# Mutating a minibinder against the helical face of KhpA

The site on KhpA, an RNA-binding protein from the Patescibacteria group, poses a mixed chemical problem. Its helices expose nonpolar side chains bordered by lysines, an arginine and a few acids, so a binder must cover an oily surface while accommodating the charges around it.

Target sequence: MEPDQAFLEYAVKALVDHPEAVETARVIDQMGVLLTLTVHPDDMGKIIGKSGKTAEALRILLRVVGMKGNARVNLKINEPIGGKREPEVKTVDEALDALS

Starting design, an 82-residue minibinder: EEEEEEEFEEEEEEFFRENPEEYKEVSYDFIDILRDIGGFSEKEIDELYKLLDNNGMDRGAFKLFRAFVRFVLKQKEEEEEQ

This is the structural model for those sequences.
Amino acid sequence: MEPDQAFLEYAVKALVDHPEAVETARVIDQMGVLLTLTVHPDDMGKIIGKSGKTAEALRILLRVVGMKGNARVNLKINEPIGGKREPEVKTVDEALDALS
Amino acid sequence: EEEEEEEFEEEEEEFFRENPEEYKEVSYDFIDILRDIGGFSEKEIDELYKLLDNNGMDRGAFKLFRAFVRFVLKQKEEEEEQ
């Protein structure tokens, strides 16, 4: 497992209440490495944090991991799997990208 | 159940508000550990300092940084065993 994906799983599992629901995927595209993250719906607030500060920290740390491997690492936080609500996750991801 | 989780989070959040200098000092200690380990460029260290300057560190950001340091230490330990 690549260090960027391994760190993402390790750190997120240490942060959330439902580590068994944590799923990651790694895709290489034109922008570099794309990591996707899915967590339990109840853990979304922990991943985002107040004003997105926790998500921002995660992006910074992944950027450093990527720099050590000469890779541009991008993070996409997916909407929860199996959720029945109409979540605002899509707009949050776009907002976080704009702030980065 | 849910009330217990909310109480726990509120206590931790209040501790962060009451003791911001303690978390900042520990975060600086983390950066010193990373410098001692080596293998980090000044540009990489500058990126890590952004965690400390981003209008206060929340508990989630602190936990992620702590996990990052532990992750780096584990990788160095594995390399030395090789």
């Amino acid at each position: 497992m690549e260090p960027d994906q391994a760190f993402l799983e390790y750190a997120v599992k240490a942060l959330v209440d439902h580590p068994e629901a944590v799923e990651t995927a790694r895709v290489i595209d034109q922008m570099g490495v794309l990591l996707t993250l899915t967590v339990h719906p109840d853990d979304m607030g922990k991943i985002i944090g107040k004003s997105g500060k926790t998500a921002e920290a995660l992006r910074i740390l992944l950027r450093v991991v990527g720099m050590k491997g000469n890779a541009r690492v991008n993070l996409k936080i997916n909407e929860p799997i199996g959720g029945k609500r109409e979540p605002e996750v899509k707009t949050v991801d776009e907002a976080l990208d704009a702030l980065s | 159940e849910e009330e217990e989780e909310e109480e726990f989070e509120e206590e931790e959040e209040e501790f962060f508000r009451e003791n911001p200098e303690e978390y900042k000092e520990v975060s600086y200690d983390f950066i010193d550990i990373l410098r001692d380990i080596g293998g980090f460029s000044e540009k990489e260290i500058d990126e890590l300092y952004k965690l400390l300057d981003n209008n206060g560190m929340d508990r989630g950001a602190f936990k992620l940084f702590r996990a990052f340091v532990r992750f780096v230490l584990k990788q160095k330990e594995e390399e030395e065993e090789q």

All structures and mutation effects described here are computed predictions, not measurements. Each step mutates the best design so far and is compared with it. Mutations are always in the binder, while residues with three-letter names belong to the target unless called the binder's.

## Step 1: E44F + L48Y + F68G + R70N

The binder's Glu44 forms a salt bridge with Lys68 and, like its Leu48, touches Val64. Its Phe68 covers Phe7, Leu61, Val64 and Val65, and its Arg70 rests on Tyr10. The mutations are expected to reduce affinity greatly, and no reliable pose emerges. Stripping away the central ring is a plausible cause, though the salt bridge goes too.

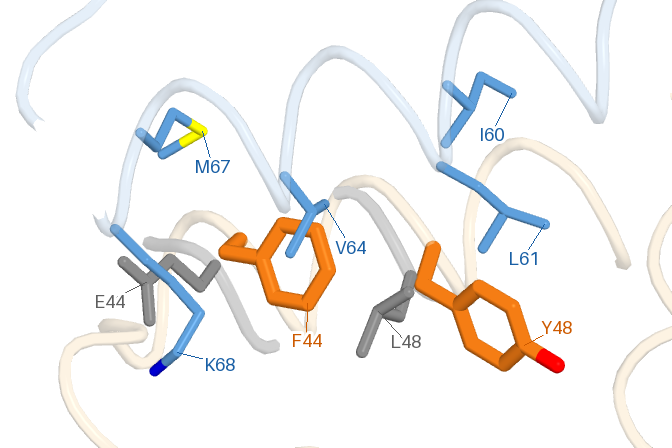
E44F + L48Y, laid onto the earlier pose near Val64, Met67 and Lys68, with old side chains gray, new ones orange and target residues blue. In every panel, a dashed line is a polar contact in that particular model; the text follows the consensus of the predictions, so the two can differ.

## Step 2: E5K + N55I + D58Q + F68W

The binder's Glu5 lies near the like-charged Asp17, its Asn55 and Asp58 hydrogen-bond to Lys53 and Thr54, and its Phe68 covers the nonpolar patch. This variant is a much poorer predicted binder, and its placement is uncertain. Tryptophan may be too bulky here, but it is not tested alone.

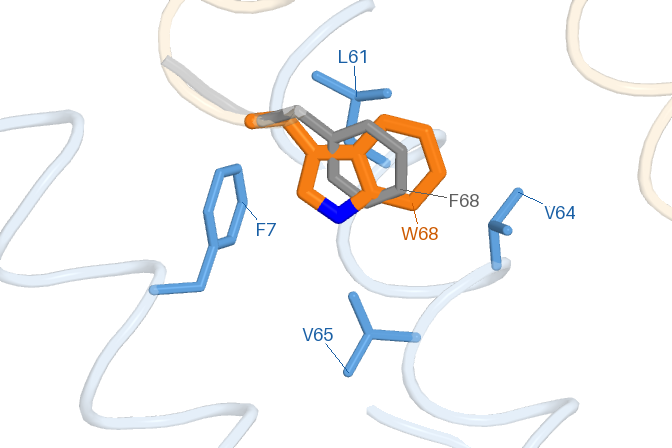
F68W with Phe7, Leu61, Val64 and Val65.

## Step 3: E13D + D58S + K74G

In the binder, Glu13 pairs with the target's Lys50, Asp58 bonds to its Thr54, and Lys74 grazes its Tyr10. The combination is computed to be unfavorable. Positions 13 and 74 lose contact and the serine only brushes Lys53 and Thr54, suggesting that the shorter side chains cannot reach their partners.

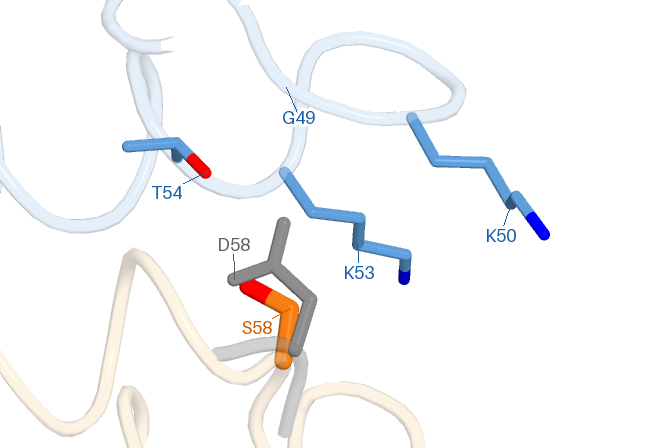
D58S with Lys50, Lys53 and Thr54.

## Step 4: N54D + G60L + Q75K

The binder's loop residue Asn54 hydrogen-bonds to Glu56, while its Gly60 sits at the edge of Leu15 and Thr54 and its Gln75 skims Pro3. The set is predicted to be very harmful. The new aspartate leaves Glu56, neither other mutation adds firm contact, and position 58 loses its bond to Thr54. Charge repulsion and crowding by the leucine may both disturb the loop.

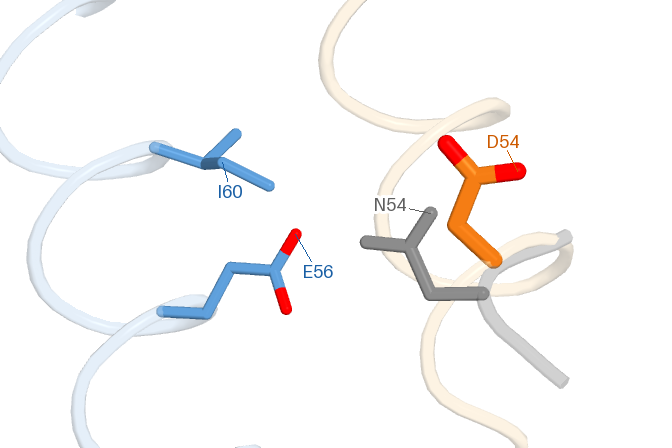
N54D with Glu56 and Ile60.

## Step 5: E5Y + E47D + F71Y

Position 5 neighbors Asp17, the binder's Glu47 forms a salt bridge with Arg63, and its Phe71 lies against Ala6, Phe7 and Tyr10. Affinity is expected to fall. Tyrosine 5 of the binder finds no partner, and the shorter acid loses the bridge. The new ring at 71 bonds to the Pro3 backbone but stays packed only against Phe7, which probably does not repay the losses.

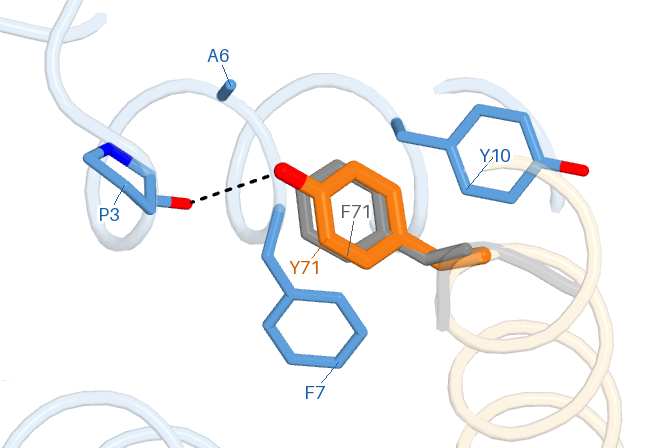
F71Y with Pro3, Ala6, Phe7 and Tyr10.

## Step 6: E47S + L48E + F68M

Besides pairing with Arg63, the binder's Glu47 touches Val64, as do its Leu48 and Phe68. The result is computed to be strongly unfavorable, with no dependable model of the complex. Losing the salt bridge while putting a charge against Val64 could account for this.

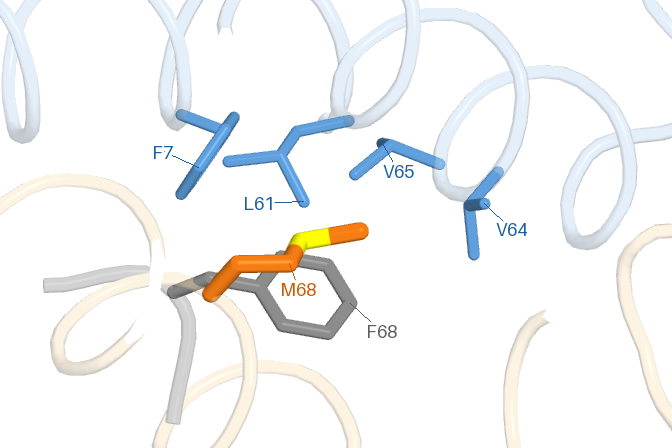
F68M with Phe7, Leu61, Val64 and Val65.

## Step 7: D58L + F65L + F71E

The binder's Asp58 bonds to Thr54, its Phe65 contacts Leu61, and its Phe71 covers Ala6, Phe7 and Tyr10. Predicted affinity drops sharply, and the binder cannot be placed with confidence. A carboxylate seems ill suited to the nonpolar surface under position 71, although the other mutations may contribute.

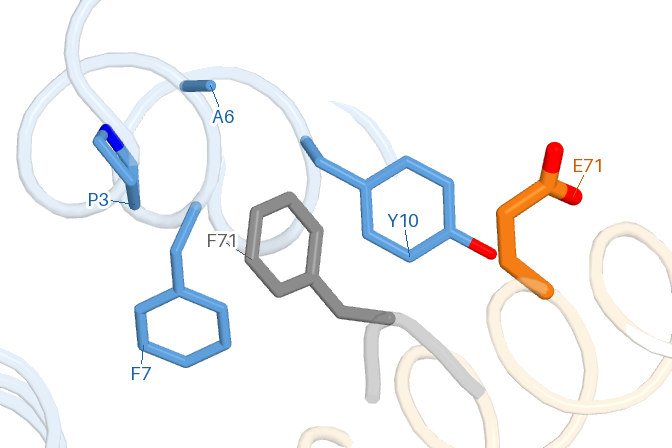
F71E, laid onto the earlier pose near Ala6, Phe7 and Tyr10.

## Step 8: E9L + F30A + N54D

The binder's Glu9 pairs with Lys46, its Phe30 has no regular target contact, and its Asn54 bonds to Glu56. This is a poorer predicted binder. The Lys46 bridge disappears, and the new aspartate bonds to Lys53 through the backbone but lies near Glu56, which likely repels it.

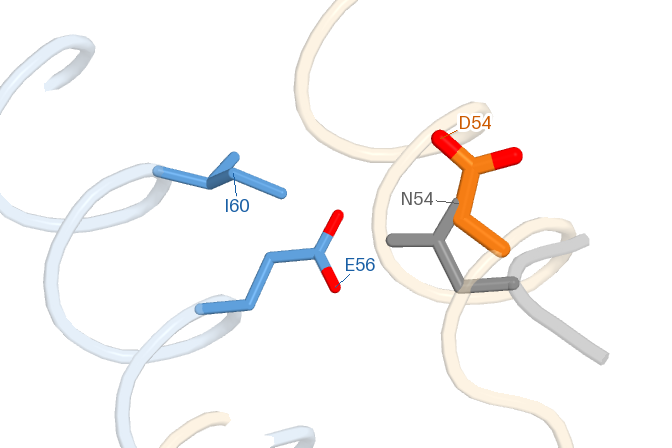
N54D with Glu56 and Ile60.

## Step 9: F30A + N54D + D58T

Position 30 is off the interface, while the binder's Asn54 and Asp58 hydrogen-bond to Glu56 and Thr54. The mutations are predicted to be harmful. Both bonds vanish, with the threonine only grazing Thr54. Every variant carrying N54D fares worse in the predictions, consistent with repulsion, though F30A might also loosen the binder's fold.

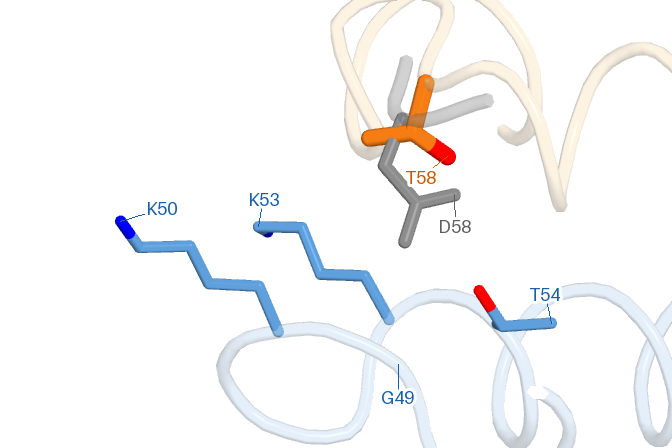
D58T with Lys50, Lys53 and Thr54.

## Step 10: E13D + D58E + A61V + F71Y

The binder's Glu13 and Asp58 engage Lys50 and Thr54, its Ala61 lightly meets Ala57, and its Phe71 covers Ala6, Phe7 and Tyr10. The changes are expected to reduce affinity. The valine packs against Ala57 and the longer acid against Lys53, but the Lys50 bridge, Thr54 bond and ring contact with Tyr10 are gone. These losses apparently outweigh the added packing.

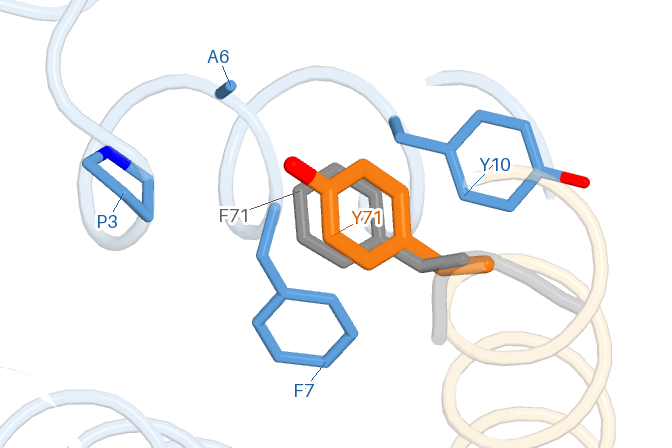
F71Y with Ala6, Phe7 and Tyr10.

## Step 11: N54L + N55Q + F68M

The binder's Asn54 bonds to Glu56, its Asn55 makes a backbone bond with Lys53, and its Phe68 occupies the nonpolar patch. The set is predicted to be harmless but no improvement, so it is not kept. Leucine rests on Glu56, glutamine keeps the backbone bond, and methionine still reaches Phe7, Leu61 and Val64. The Glu56 hydrogen bond thus looks dispensable, and methionine's fit points to E47S + L48E as the trouble in step 6.

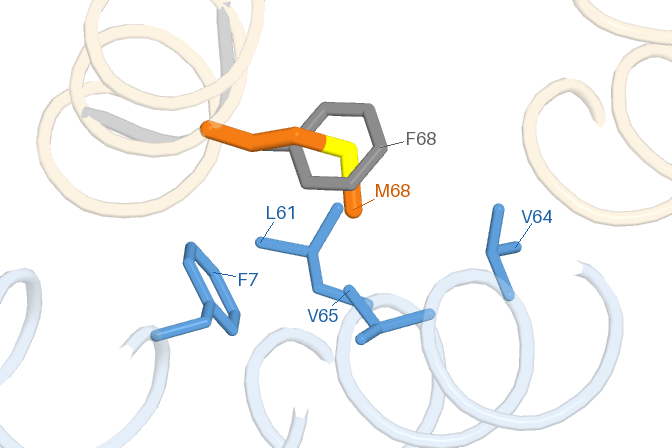
F68M with Phe7, Leu61, Val64 and Val65.

## Step 12: E5T + D58T + L64A

The binder's Glu5 is near Asp17, its Asp58 bonds to Thr54, and its Leu64 nestles among Ala11, Leu15, Thr54 and Leu58. Expected affinity is about unchanged, and the starting design stays. Alanine keeps only Leu58, while the threonine at 58 leans on Lys53. Relief of repulsion near Asp17 may offset the losses, but the contacts do not settle this.

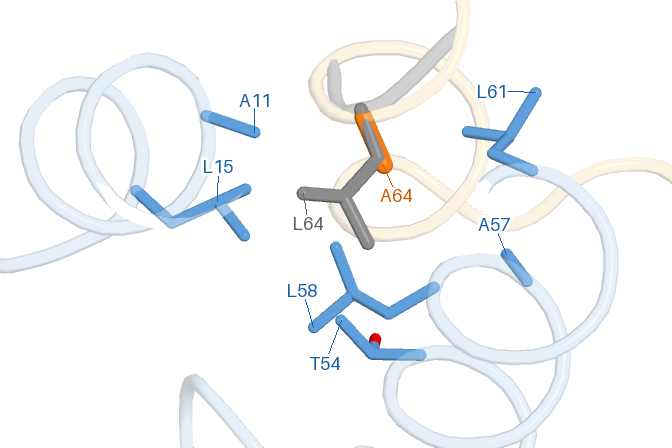
L64A with Ala11, Leu15, Thr54 and Leu58.

## Step 13: K43R + N55K + K74Q

The binder's Lys43 lies on Met67, its Asn55 bonds to Lys53 through the backbone, and its Lys74 grazes Tyr10. The mutations are computed to be neutral and are not retained. Arginine only brushes Met67 and the other contacts persist, presumably because a backbone bond depends little on the side chain.

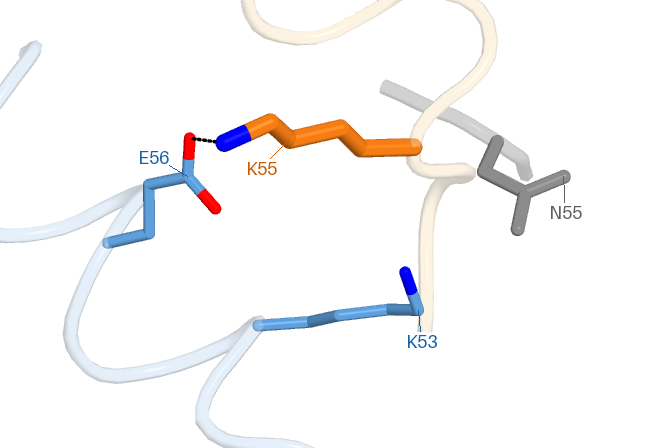
N55K with Lys53 and Glu56.

## Step 14: N55E + R59Y + V72Y + K74Q

Of these binder residues, Asn55 bonds to the target's Lys53 and Lys74 grazes its Tyr10, while Arg59 and Val72 make no lasting contact. The mutations are expected to enhance affinity, and all four are carried forward. The tyrosine at 72 reaches Val65 and Lys68, and the binder's Asp58 settles against Thr54; the other three sites touch little or nothing. Wider nonpolar coverage is a likely reason, although removing positive charge beside a lysine-rich surface may also help.

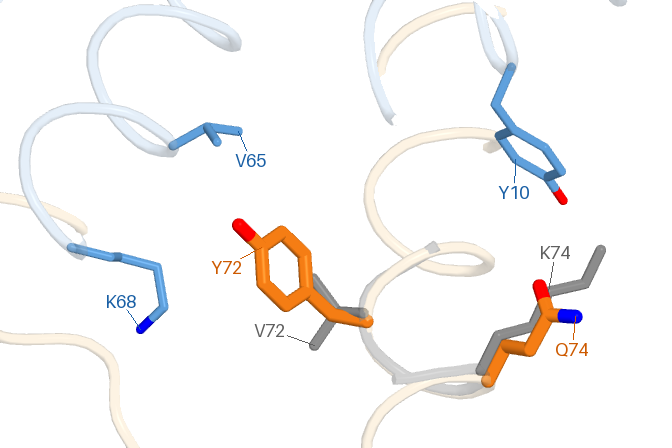
V72Y + K74Q with Tyr10, Val65 and Lys68.

## Step 15: E2Q + E47N + A61V + Y72F

The binder's Glu2 is away from the target, its Glu47 pairs with Arg63, its Ala61 skims Ala57, and its Tyr72 covers Val65 and Lys68. The variant is a poorer predicted binder. Phenylalanine preserves the ring contacts and valine packs against Ala57, but asparagine touches nothing, and position 44 loses its bridge to Lys68. The missing acid at 47 is the likeliest cause.

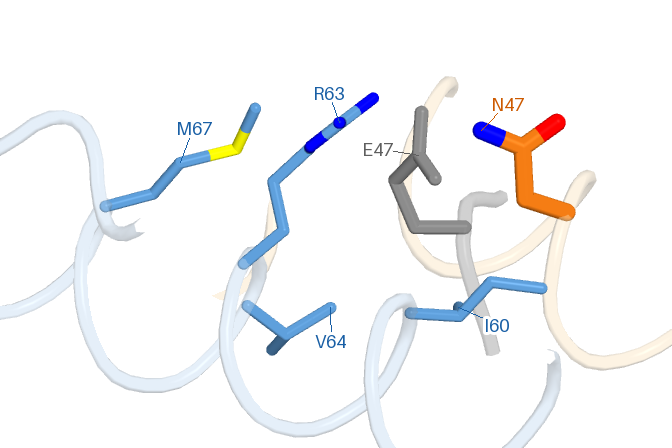
E47N with Arg63, Val64 and Met67.

## Step 16: E47K + K50N + L51H + A61L

The binder's Glu47 and Lys50 both lie near Arg63, its Leu51 contacts Ala57, Ile60 and Leu61, and its Ala61 just meets Ala57. The combination is computed to be highly unfavorable. The pose shifts, positions 47 and 50 disengage, and histidine merely brushes Lys53, although the new leucine packs against Ala57. Reversing the charge facing Arg63 and making position 51 polar probably dislodge the third helix.

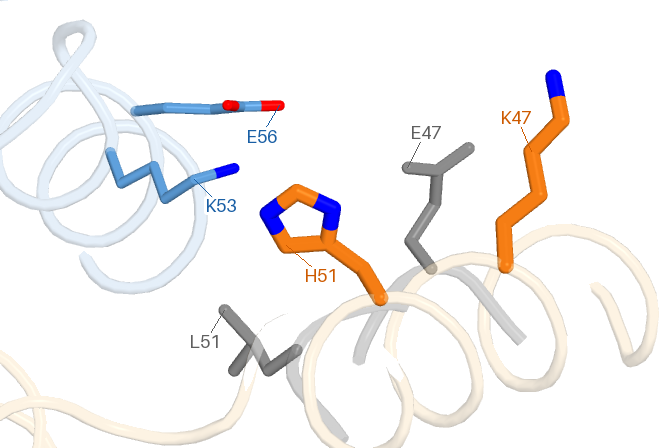
E47K + L51H near Lys53 and Glu56, with the old binder laid onto the new pose.

## Step 17: E1S + E4L + K63R

The binder's Glu1 and Glu4 have no stable target contacts, and its Lys63 rests on Leu15. The mutations are predicted to be helpful, and this becomes the best design so far. Arginine keeps the Leu15 contact and hydrogen-bonds to the Ala14 backbone, despite approaching the like-charged Lys46. Its longer reach may explain the gain, though the other two mutations, still off the interface, cannot be excluded.

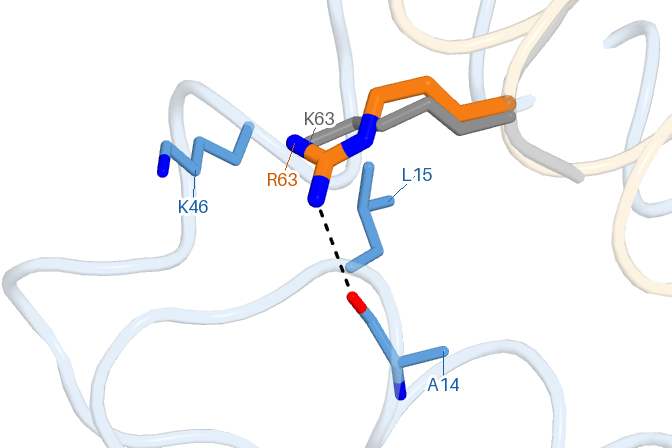
K63R with Ala14, Leu15 and Lys46.

## Step 18: K43E + G60L + R70E

The binder's Lys43 touches Met67, its Gly60 borders Leu15 and Thr54, and its Arg70 now only grazes Tyr10. Affinity is expected to decline. Position 43 keeps Met67, the acid at 70 bonds to Tyr10, and leucine packs against Leu15, Lys46 and Thr54. However, the binder's Asp58 loses its bond to the Lys50 backbone and its packing on Lys53 and Thr54. As in step 4, leucine may push the neighboring loop away.

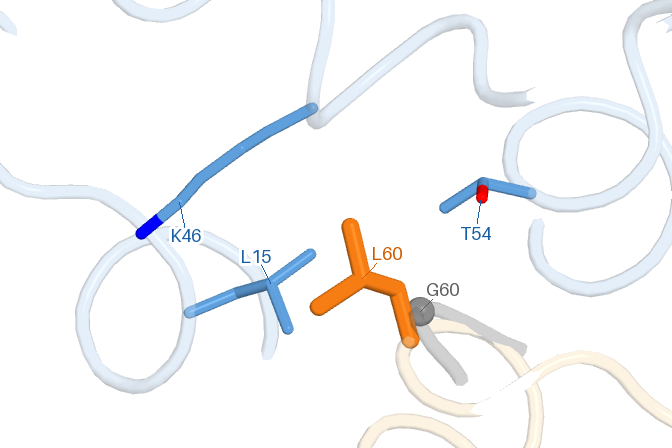
G60L with Leu15, Lys46 and Thr54.

## Step 19: E44P + K50L + D58T

The binder's Glu44 pairs with Lys68, its Lys50 is near Arg63, and its Asp58 bonds to Thr54 and the Lys50 backbone. This is a far poorer predicted binder. Proline retains only Met67, threonine only Lys53, and leucine has no partner. Since D58T is tolerated in step 12, proline is the stronger suspect: it removes a salt bridge and may distort the helix.

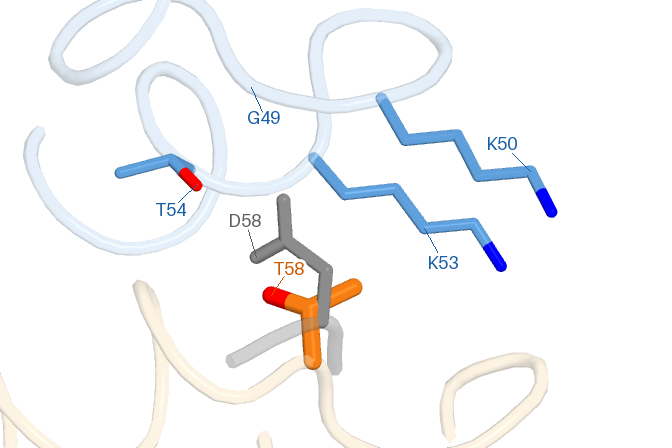
D58T with Lys50, Lys53 and Thr54.

## What the target asks of a binder

The best design overall comes from step 17 and carries E1S + E4L + N55E + R59Y + K63R + V72Y + K74Q. It is a far better predicted binder than the start, with a confidently modelled interface.

Final sequence: SEELEEEFEEEEEEFFRENPEEYKEVSYDFIDILRDIGGFSEKEIDELYKLLDNEGMDYGAFRLFRAFVRFYLQQKEEEEEQ

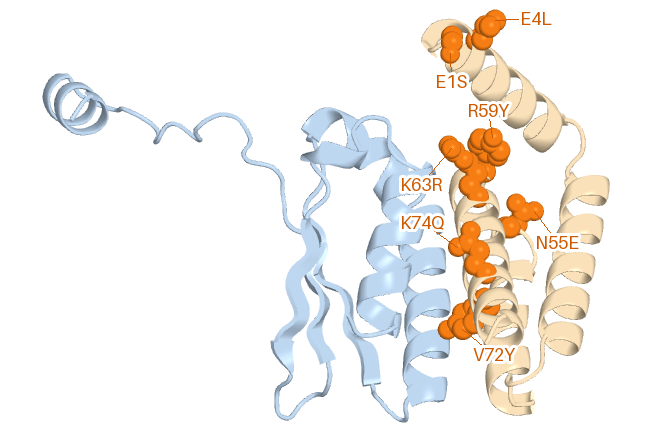
The final complex, with the target pale blue, the binder pale orange and side chains that differ from the start as orange spheres.

Because mutations come in groups, preferences at single positions remain inferences. The predictions favor a nonpolar center: leucines at binder positions 48 and 51 against Val64, Ile60 and Leu61, phenylalanines at 65, 68 and 71 across Leu61, Phe7 and Tyr10, and an aromatic ring at 72 over Val65 and Lys68. Methionine at 68 and alanine at 64 appear tolerable.

At the rim, they favor glutamates at 44 and 47 to pair with Lys68 and Arg63, aspartate at 58 to bond with Thr54, and arginine at 63 to reach the Ala14 backbone. Position 55 accepts several polar side chains. They disfavor charged or polar residues in the nonpolar center, shortening or reversing the acid at 47, aspartate at 54 beside Glu56, leucine in place of glycine at 60, and proline at 44.